# Designing a minibinder against citrate lyase subunit gamma

The target was citrate lyase subunit gamma from Acidaminococcaceae.

Target sequence: MEFTDKMVTAGSNAKHDLLLRLELGGTTREIEVHSKVEKKFGDAIRADVNQVLDEYQIQGAKVEVEDLGAWDFAILARTETAVKRALKKEEAAK

Starting binder: SMDPNEILTDAQIEAKLQNYIPLVDVIKRRGAKNQKHAAEIIAGARNMLIVALRSRAKLSPKTRALAEELERLLQ

The two are predicted to dock like this:
């Protein structure tokens, strides 16, 4: 997945965390999930990411997730942190 | 989990607080499906707060503000 200098990050490489890269923009959502623990959790991770994007009314974004066995609350927390960072970055660029 | 007797630098405390605050915030606002592991995060966050408050007078303004934010979330 290709990102520009607008990309933000959240999370860590610690066990049961995730590394998340996010860039706001466009009219569609593109969510890539790479799990080192179990590939079948990808749909649950996408659902949690989409839940946060919906709550912040994000129309389009590129999201890349490196899952290290993340708990549900970690996925939500890191996605929300990234969204907040991206929105702050957009505001600073005006 | 966090050892409450550990001595850390200001930068180490800041990094750990920045890690814990979003996790605690989500657990408190939304709950968690993994209640056992959420409880472990809350316990670790409480221990991190103890470490931070022991060093309060020596913390930078940014790190002190983060410690106060975590304290409010844990109330």
């Amino acid at each position: 997945m290709e990102f520009t200098d607008k990309m933000v990050t959240a999370g860590s490489n610690a066990k049961h965390d995730l590394l998340l890269r996010l860039e706001l923009g466009g009219t569609t959502r593109e969510i890539e999930v790479h799990s080192k623990v179990e590939k079948k959790f990808g749909d649950a991770i996408r659902a949690d990411v989409n839940q946060v994007l919906d709550e912040y009314q994000i129309q389009g974004a590129k999201v890349e997730v490196e899952d290290l066995g993340a708990w549900d609350f970690a996925i939500l927390a890191r996605t929300e942190t990234a969204v907040k960072r991206a929105l702050k970055k957009e505001e600073a660029a005006k | 989990s966090m050892d409450p007797n550990e001595i850390l630098t200001d930068a180490q405390i800041e990094a750990k607080l920045q890690n814990y605050i979003p996790l605690v915030d989500v657990i408190k606002r939304r709950g968690a499906k993994n209640q056992k592991h959420a409880a472990e995060i809350i316990a670790g966050a409480r221990n991190m707060l103890i470490v931070a408050l022991r060093s309060r007078a020596k913390l930078s303004p940014k790190t002190r503000a983060l410690a106060e934010e975590l304290e409010r979330l844990l109330q």

All structures and binding outcomes here were computed rather than measured.

## The binder's first helix and loops

In round 1, P22T and R29N sharply weakened predicted binding. Both changes lay in the binder's first helix. Thr22 only grazed the target's Ala77, Arg78 and Thr81, as proline had. Arg29, however, had formed a salt bridge with the target's Glu80, and the short, neutral asparagine found no lasting partner. The binder's Arg30 picked up Glu80, but its Asn19 and Leu23 lost hold of the target's Arg78.

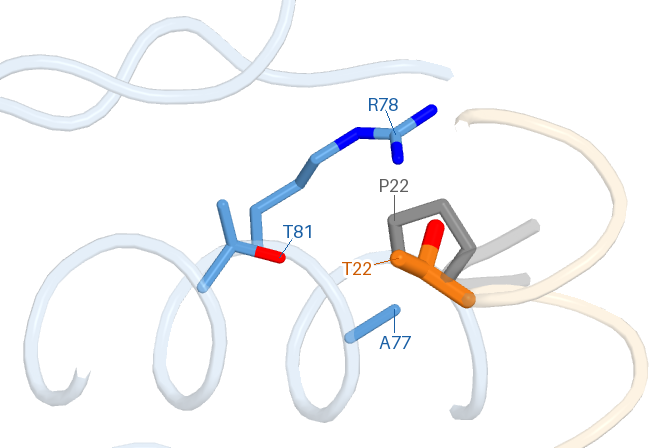
P22T beside the target's Ala77, Arg78 and Thr81, with the old side chain gray, the new one orange and target residues blue. The close-ups each come from a single predicted structure, whose polar contacts are dashed; the description keeps to bonds found in a majority of the models.

Round 2 tried L23Q and N34Q, and the predicted outcome was a large loss of affinity. Leu23, in the first helix, had lain against the target's Phe73, Ala74 and Arg78, and the loop residue Asn34 against its Trp71. The variant could not be placed reliably. A polar amide probably suited leucine's greasy site poorly.

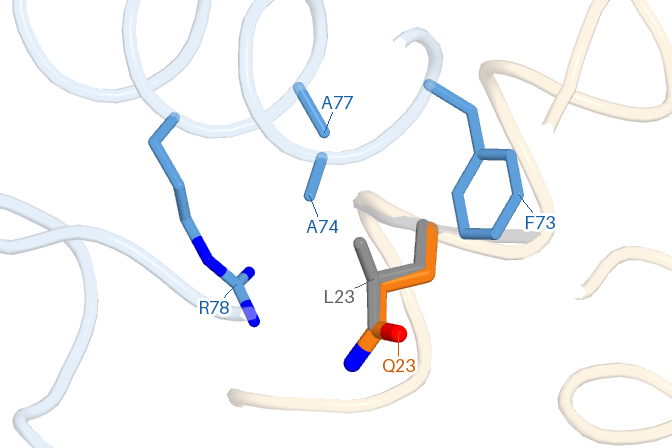
L23Q laid onto the earlier design's pose, with the target's Phe73, Ala74, Ala77 and Arg78.

Round 3, with T9D and G44D, gave a predicted gain in affinity. Neither position, one in an early loop and the other in the second helix, touched the target consistently before or after, so the contacts did not explain the gain. Both aspartates were carried into the new baseline.

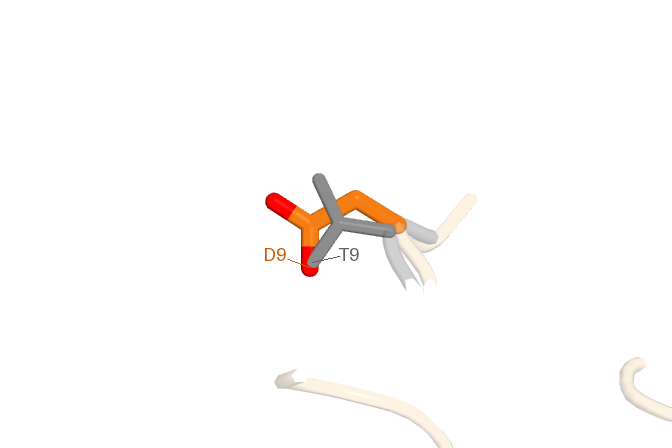
T9D, with no target residue close enough to be drawn.

## The arginines facing Glu55 and Glu80

For the R30Y and H37F variant of round 4, modelled binding strength fell steeply. Arg30, late in the first helix, had made a salt bridge with the target's Glu55. Tyrosine packed against that glutamate and hydrogen-bonded to it, but offered no opposite charge. In the second helix, Phe37 kept histidine's packing on the target's Trp71 and Phe73. The hydrogen bonds that the baseline's Asn34 made to the target's Asp72 also disappeared.

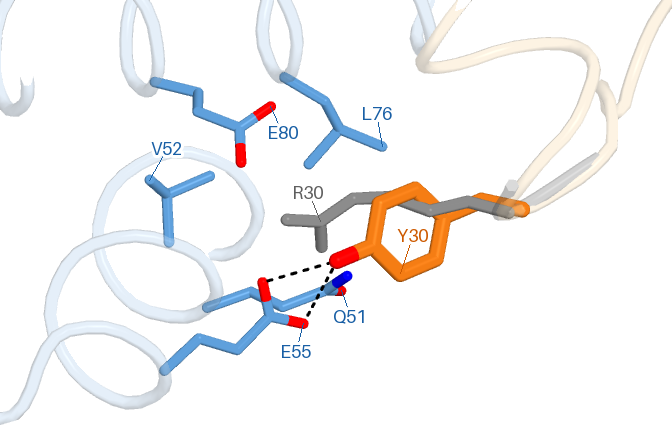
R30Y among the target's Gln51, Val52, Glu55, Leu76 and Glu80.

With P22T and R29L in place in round 5, the target was predicted to be held far less well than by the baseline. Thr22 again remained peripheral, and Leu29 gave up the salt bridge to the target's Glu80 without replacing it. The binder's His37 and Glu40 gained contacts with the target's Trp71, while its Leu23 slipped off Phe73. Losing the positive charge plausibly hurt here and in round 1, although both variants also carried P22T.

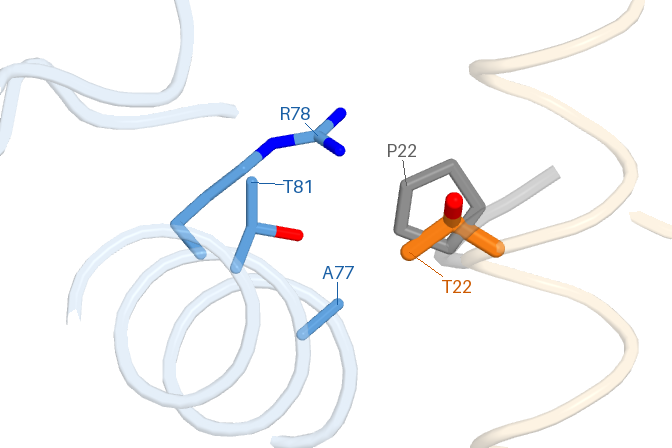
P22T next to the target's Ala77, Arg78 and Thr81.

In round 6, R30I and K33V greatly weakened predicted binding. Ile30 could not replace the salt bridge to the target's Glu55. In the loop between the helices, Lys33 had rested against the target's Asp72 and hydrogen-bonded to it through the backbone. Valine kept neither contact, and the binder's Asn34 let go of Asp72 too. Short, branched hydrocarbons seemed a poor match for this acidic edge.

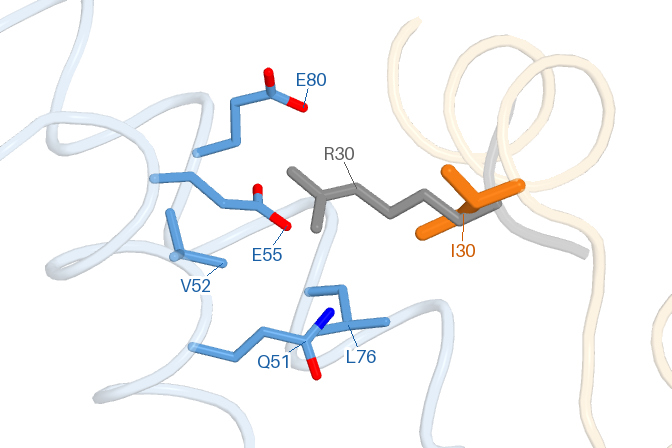
R30I with the target's Gln51, Val52, Glu55, Leu76 and Glu80.

## Leu23 and the surface around Phe73

Round 7 brought L23F and A32Q, with a large loss of affinity as the predicted outcome. Phe23 kept leucine's partners and added the target's Ala77, but the binder's Asn19 lost its backbone hydrogen bond to Arg78. In the loop, Ala32 had sat against the target's Phe73, whereas glutamine merely brushed that ring and Asp72. The larger side chains may have disturbed a close fit.

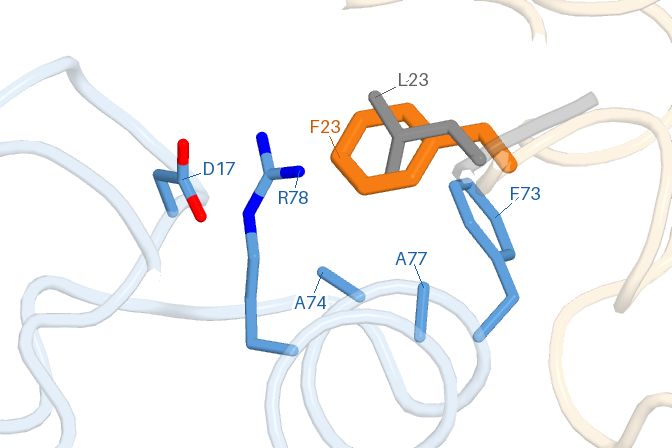
L23F with the target's Asp17, Phe73, Ala74, Ala77 and Arg78.

Round 8 combined L23Y and V26L, and predicted affinity dropped heavily. Val26, a helical turn from Leu23, had nestled against the target's Phe73, Leu76 and Ala77. No dependable binding arrangement emerged, so the new contacts were unknown. Enlarging both neighbours could have crowded the middle of the interface.

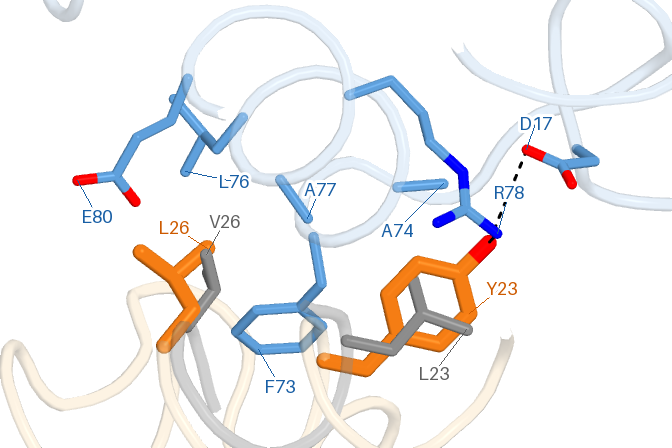
L23Y and V26L with the target's Asp17, Phe73, Ala74, Leu76, Ala77, Arg78 and Glu80.

For round 9's variant, L23F with A38E, computed binding strength shrank greatly. Phe23 again reached the target's Ala77, and Glu38, in the second helix, still touched the target's Phe73 as alanine had. The binder's Lys33 and Asn34, though, lost backbone hydrogen bonds to the target's Asp72. A bulky carboxylate beside an aromatic ring and near that aspartate may have displaced the loop.

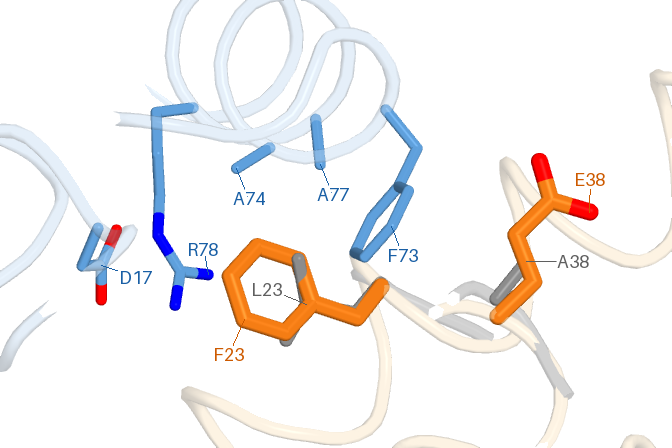
L23F beside the target's Asp17, Phe73, Ala74, Ala77 and Arg78.

With P22Y and L23Y in round 10, the binder was expected to engage the target much more weakly than the baseline did. Tyr22 settled onto the target's Thr81, which proline had only skimmed. Tyr23 extended leucine's reach to the target's Trp71 and Ala77 and hydrogen-bonded to Arg78. Meanwhile, the binder's Ala32 left Phe73, and its Asn19 and Asn34 lost backbone hydrogen bonds. The rings apparently won their contacts at the expense of the surrounding fit.

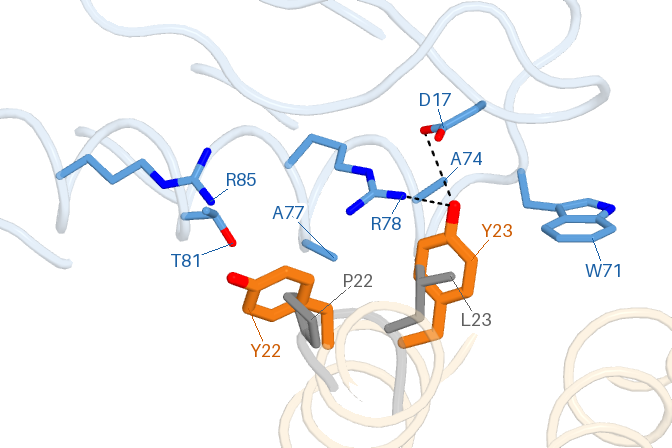
L23Y and P22Y with the target's Asp17, Trp71, Ala74, Ala77, Arg78, Thr81 and Arg85.

In round 11, L23Q and I27W weakened predicted binding severely. Leu23 and Ile27, both on the first helix, had shared the target's Phe73. As with the earlier glutamine variant, the binder found no convincing position. Either the polar amide or the bulky indole could have spoiled the packing around that ring.

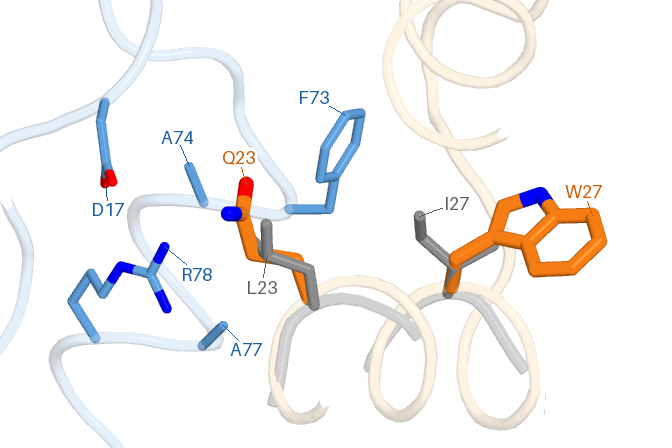
L23Q and I27W with the target's Asp17, Phe73, Ala74, Ala77 and Arg78.

## The Trp71 side and the polar rim

Round 12 tested N34H and H37Y, and the prediction was essentially no change in affinity. His34 traded asparagine's hydrogen bonds with the target's Asp72 for packing on Trp71. Tyr37 lay against the target's Trp71 and Phe73, as histidine had, while the binder's Ile41 lost touch with Trp71. The Asn34 hydrogen bonds therefore looked dispensable. The baseline stayed as it was.

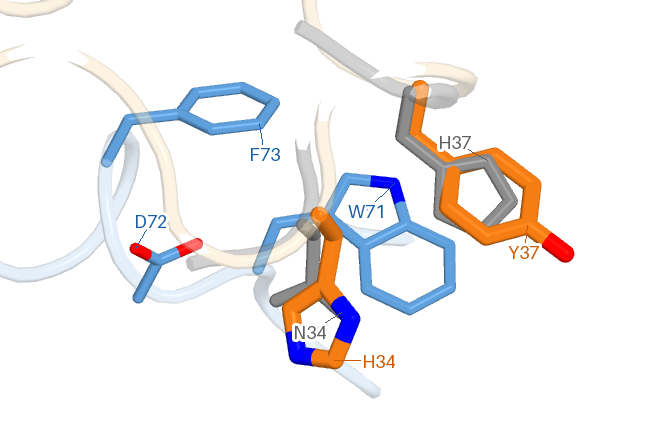
N34H and H37Y with the target's Trp71, Asp72 and Phe73.

Round 13, pairing P22F with I41M, gave a large predicted loss. Phe22 pressed on the target's Ala77 where proline had hardly reached, and Met41, in the second helix, kept isoleucine's contacts with the target's Trp71 and Phe73. The binder's Leu23, however, came away from Phe73 and Arg78, and its Asn19 lost the bond to Arg78. New contacts elsewhere, including a salt bridge from the binder's Lys33 to the target's Asp48, evidently did not compensate.

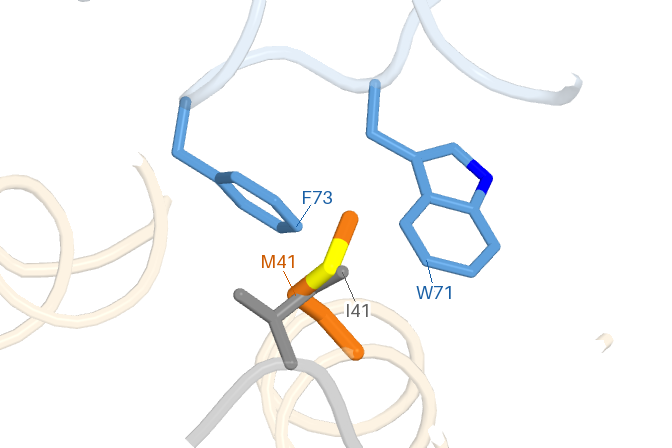
I41M against the target's Trp71 and Phe73.

For the A32L and H37K variant in round 14, predicted binding strength declined, though less steeply. Leu32 still touched the target's Phe73, and Lys37 still lay along its Trp71 and Phe73. Yet the binder's Lys33 and Asn34 lost backbone hydrogen bonds to the target's Asp72. Extra bulk may have shifted the loop, or a flexible lysine may have fitted the aromatic pair less well than a ring.

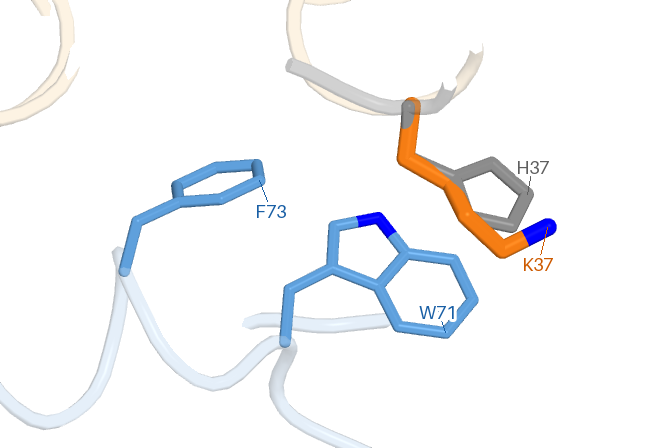
H37K against the target's Trp71 and Phe73.

With N19D and R30S in round 15, modelled binding was plainly weaker than the baseline's. Asp19, in the first helix, preserved the backbone hydrogen bond to the target's Arg78, an interaction that needs no particular side chain. Ser30 lost the salt bridge to the target's Glu55, and the binder's Asn34 again released Asp72. Every replacement of Arg30 had accompanied a loss, suggesting that its charge and reach mattered.

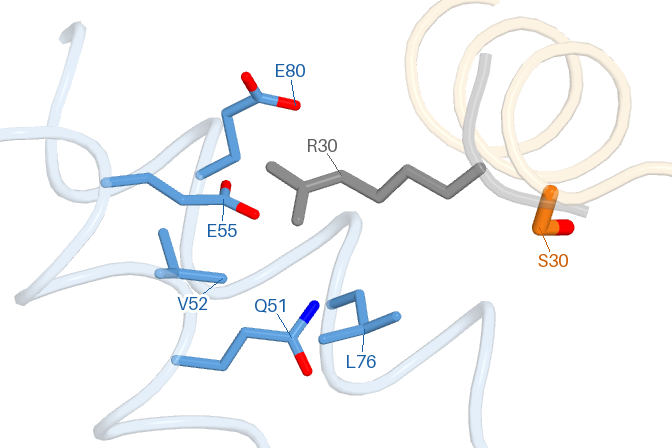
R30S with the target's Gln51, Val52, Glu55, Leu76 and Glu80.

In round 16, I41A and A43S, both in the second helix, strengthened predicted binding. Ala41 kept isoleucine's contact with the target's Phe73 but gave up Trp71, and position 43 made no steady contact as either alanine or serine. The binder's His37 now hydrogen-bonded to Trp71, its Glu40 packed on that ring, and its Asn19 packed on the target's Arg78. Its Asn34 left Asp72 and its Ala38 left Phe73. The smaller side chain at 41 may have let the helix settle differently, though its effect was not isolated. Both changes joined the baseline.

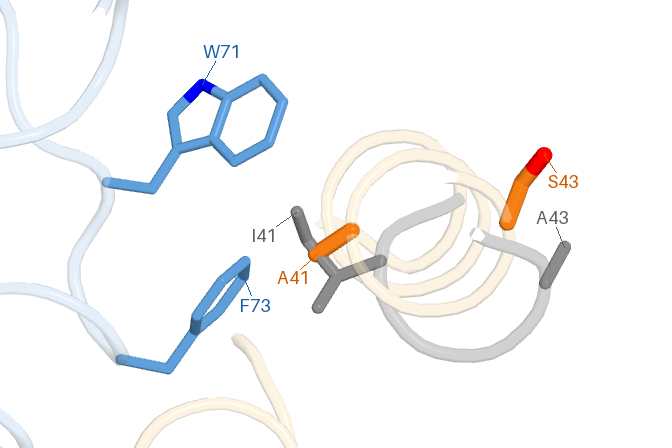
I41A and A43S with the target's Trp71 and Phe73.

Round 17 introduced R29M and A41D, and the predicted outcome was a large loss of affinity. Arg29 had paired with the target's Glu80 and Ala41 had touched its Phe73, but the variant yielded no trustworthy complex. Removing a complementary charge and putting a carboxylate beside an aromatic ring could each have been costly.

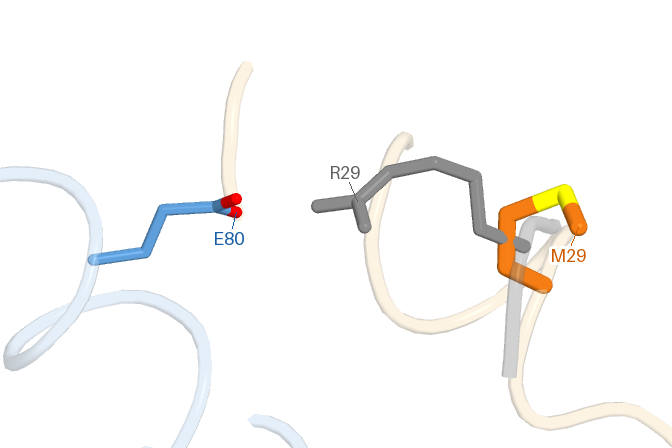
R29M laid onto the earlier design's pose, with the target's Glu80.

## The interface as a whole

The best design came from round 16 and carried T9D, I41A, A43S and G44D. It was predicted to bind far better than the starting binder, with a confidently modelled interface.

Final binder: SMDPNEILDDAQIEAKLQNYIPLVDVIKRRGAKNQKHAAEAISDARNMLIVALRSRAKLSPKTRALAEELERLLQ

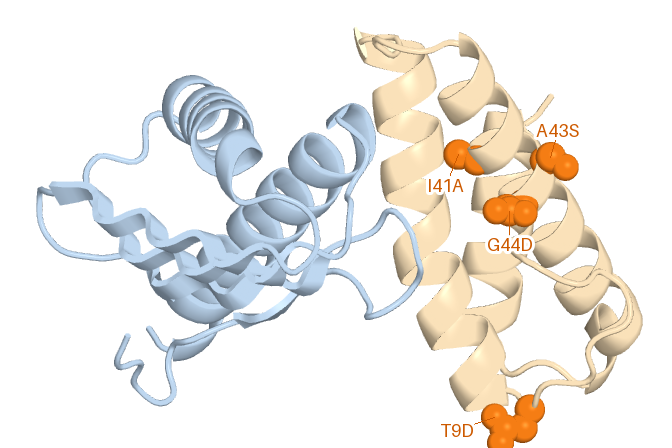
The whole final complex, with the target pale blue, the binder pale orange and side chains that differ from the start as orange spheres.

The predictions favored a compact, nonpolar collar around the target's Phe73, supplied by the binder's Leu23, Val26, Ile27, Ala32 and Ala41. For the target's Trp71, they favored a ring capable of hydrogen bonding at binder position 37, histidine or possibly tyrosine, with Glu40 packed alongside. At the rim, they favored long, positive side chains, with the binder's Arg29 facing Glu80 and its Arg30 facing Glu55. They also favored preserving the backbone hydrogen bonds from the binder's Asn19 to Arg78 and from its Lys33 to Asp72.

Since changes came in pairs, individual blame remained uncertain. Still, the predictions argued against aromatic or polar replacements for the binder's Leu23, replacing Pro22, enlarging positions 26, 27 or 32, adding acids at 38 or 41, and neutralizing either arginine. They favored a close fit of modest side chains over the extra contacts that bulkier ones could make.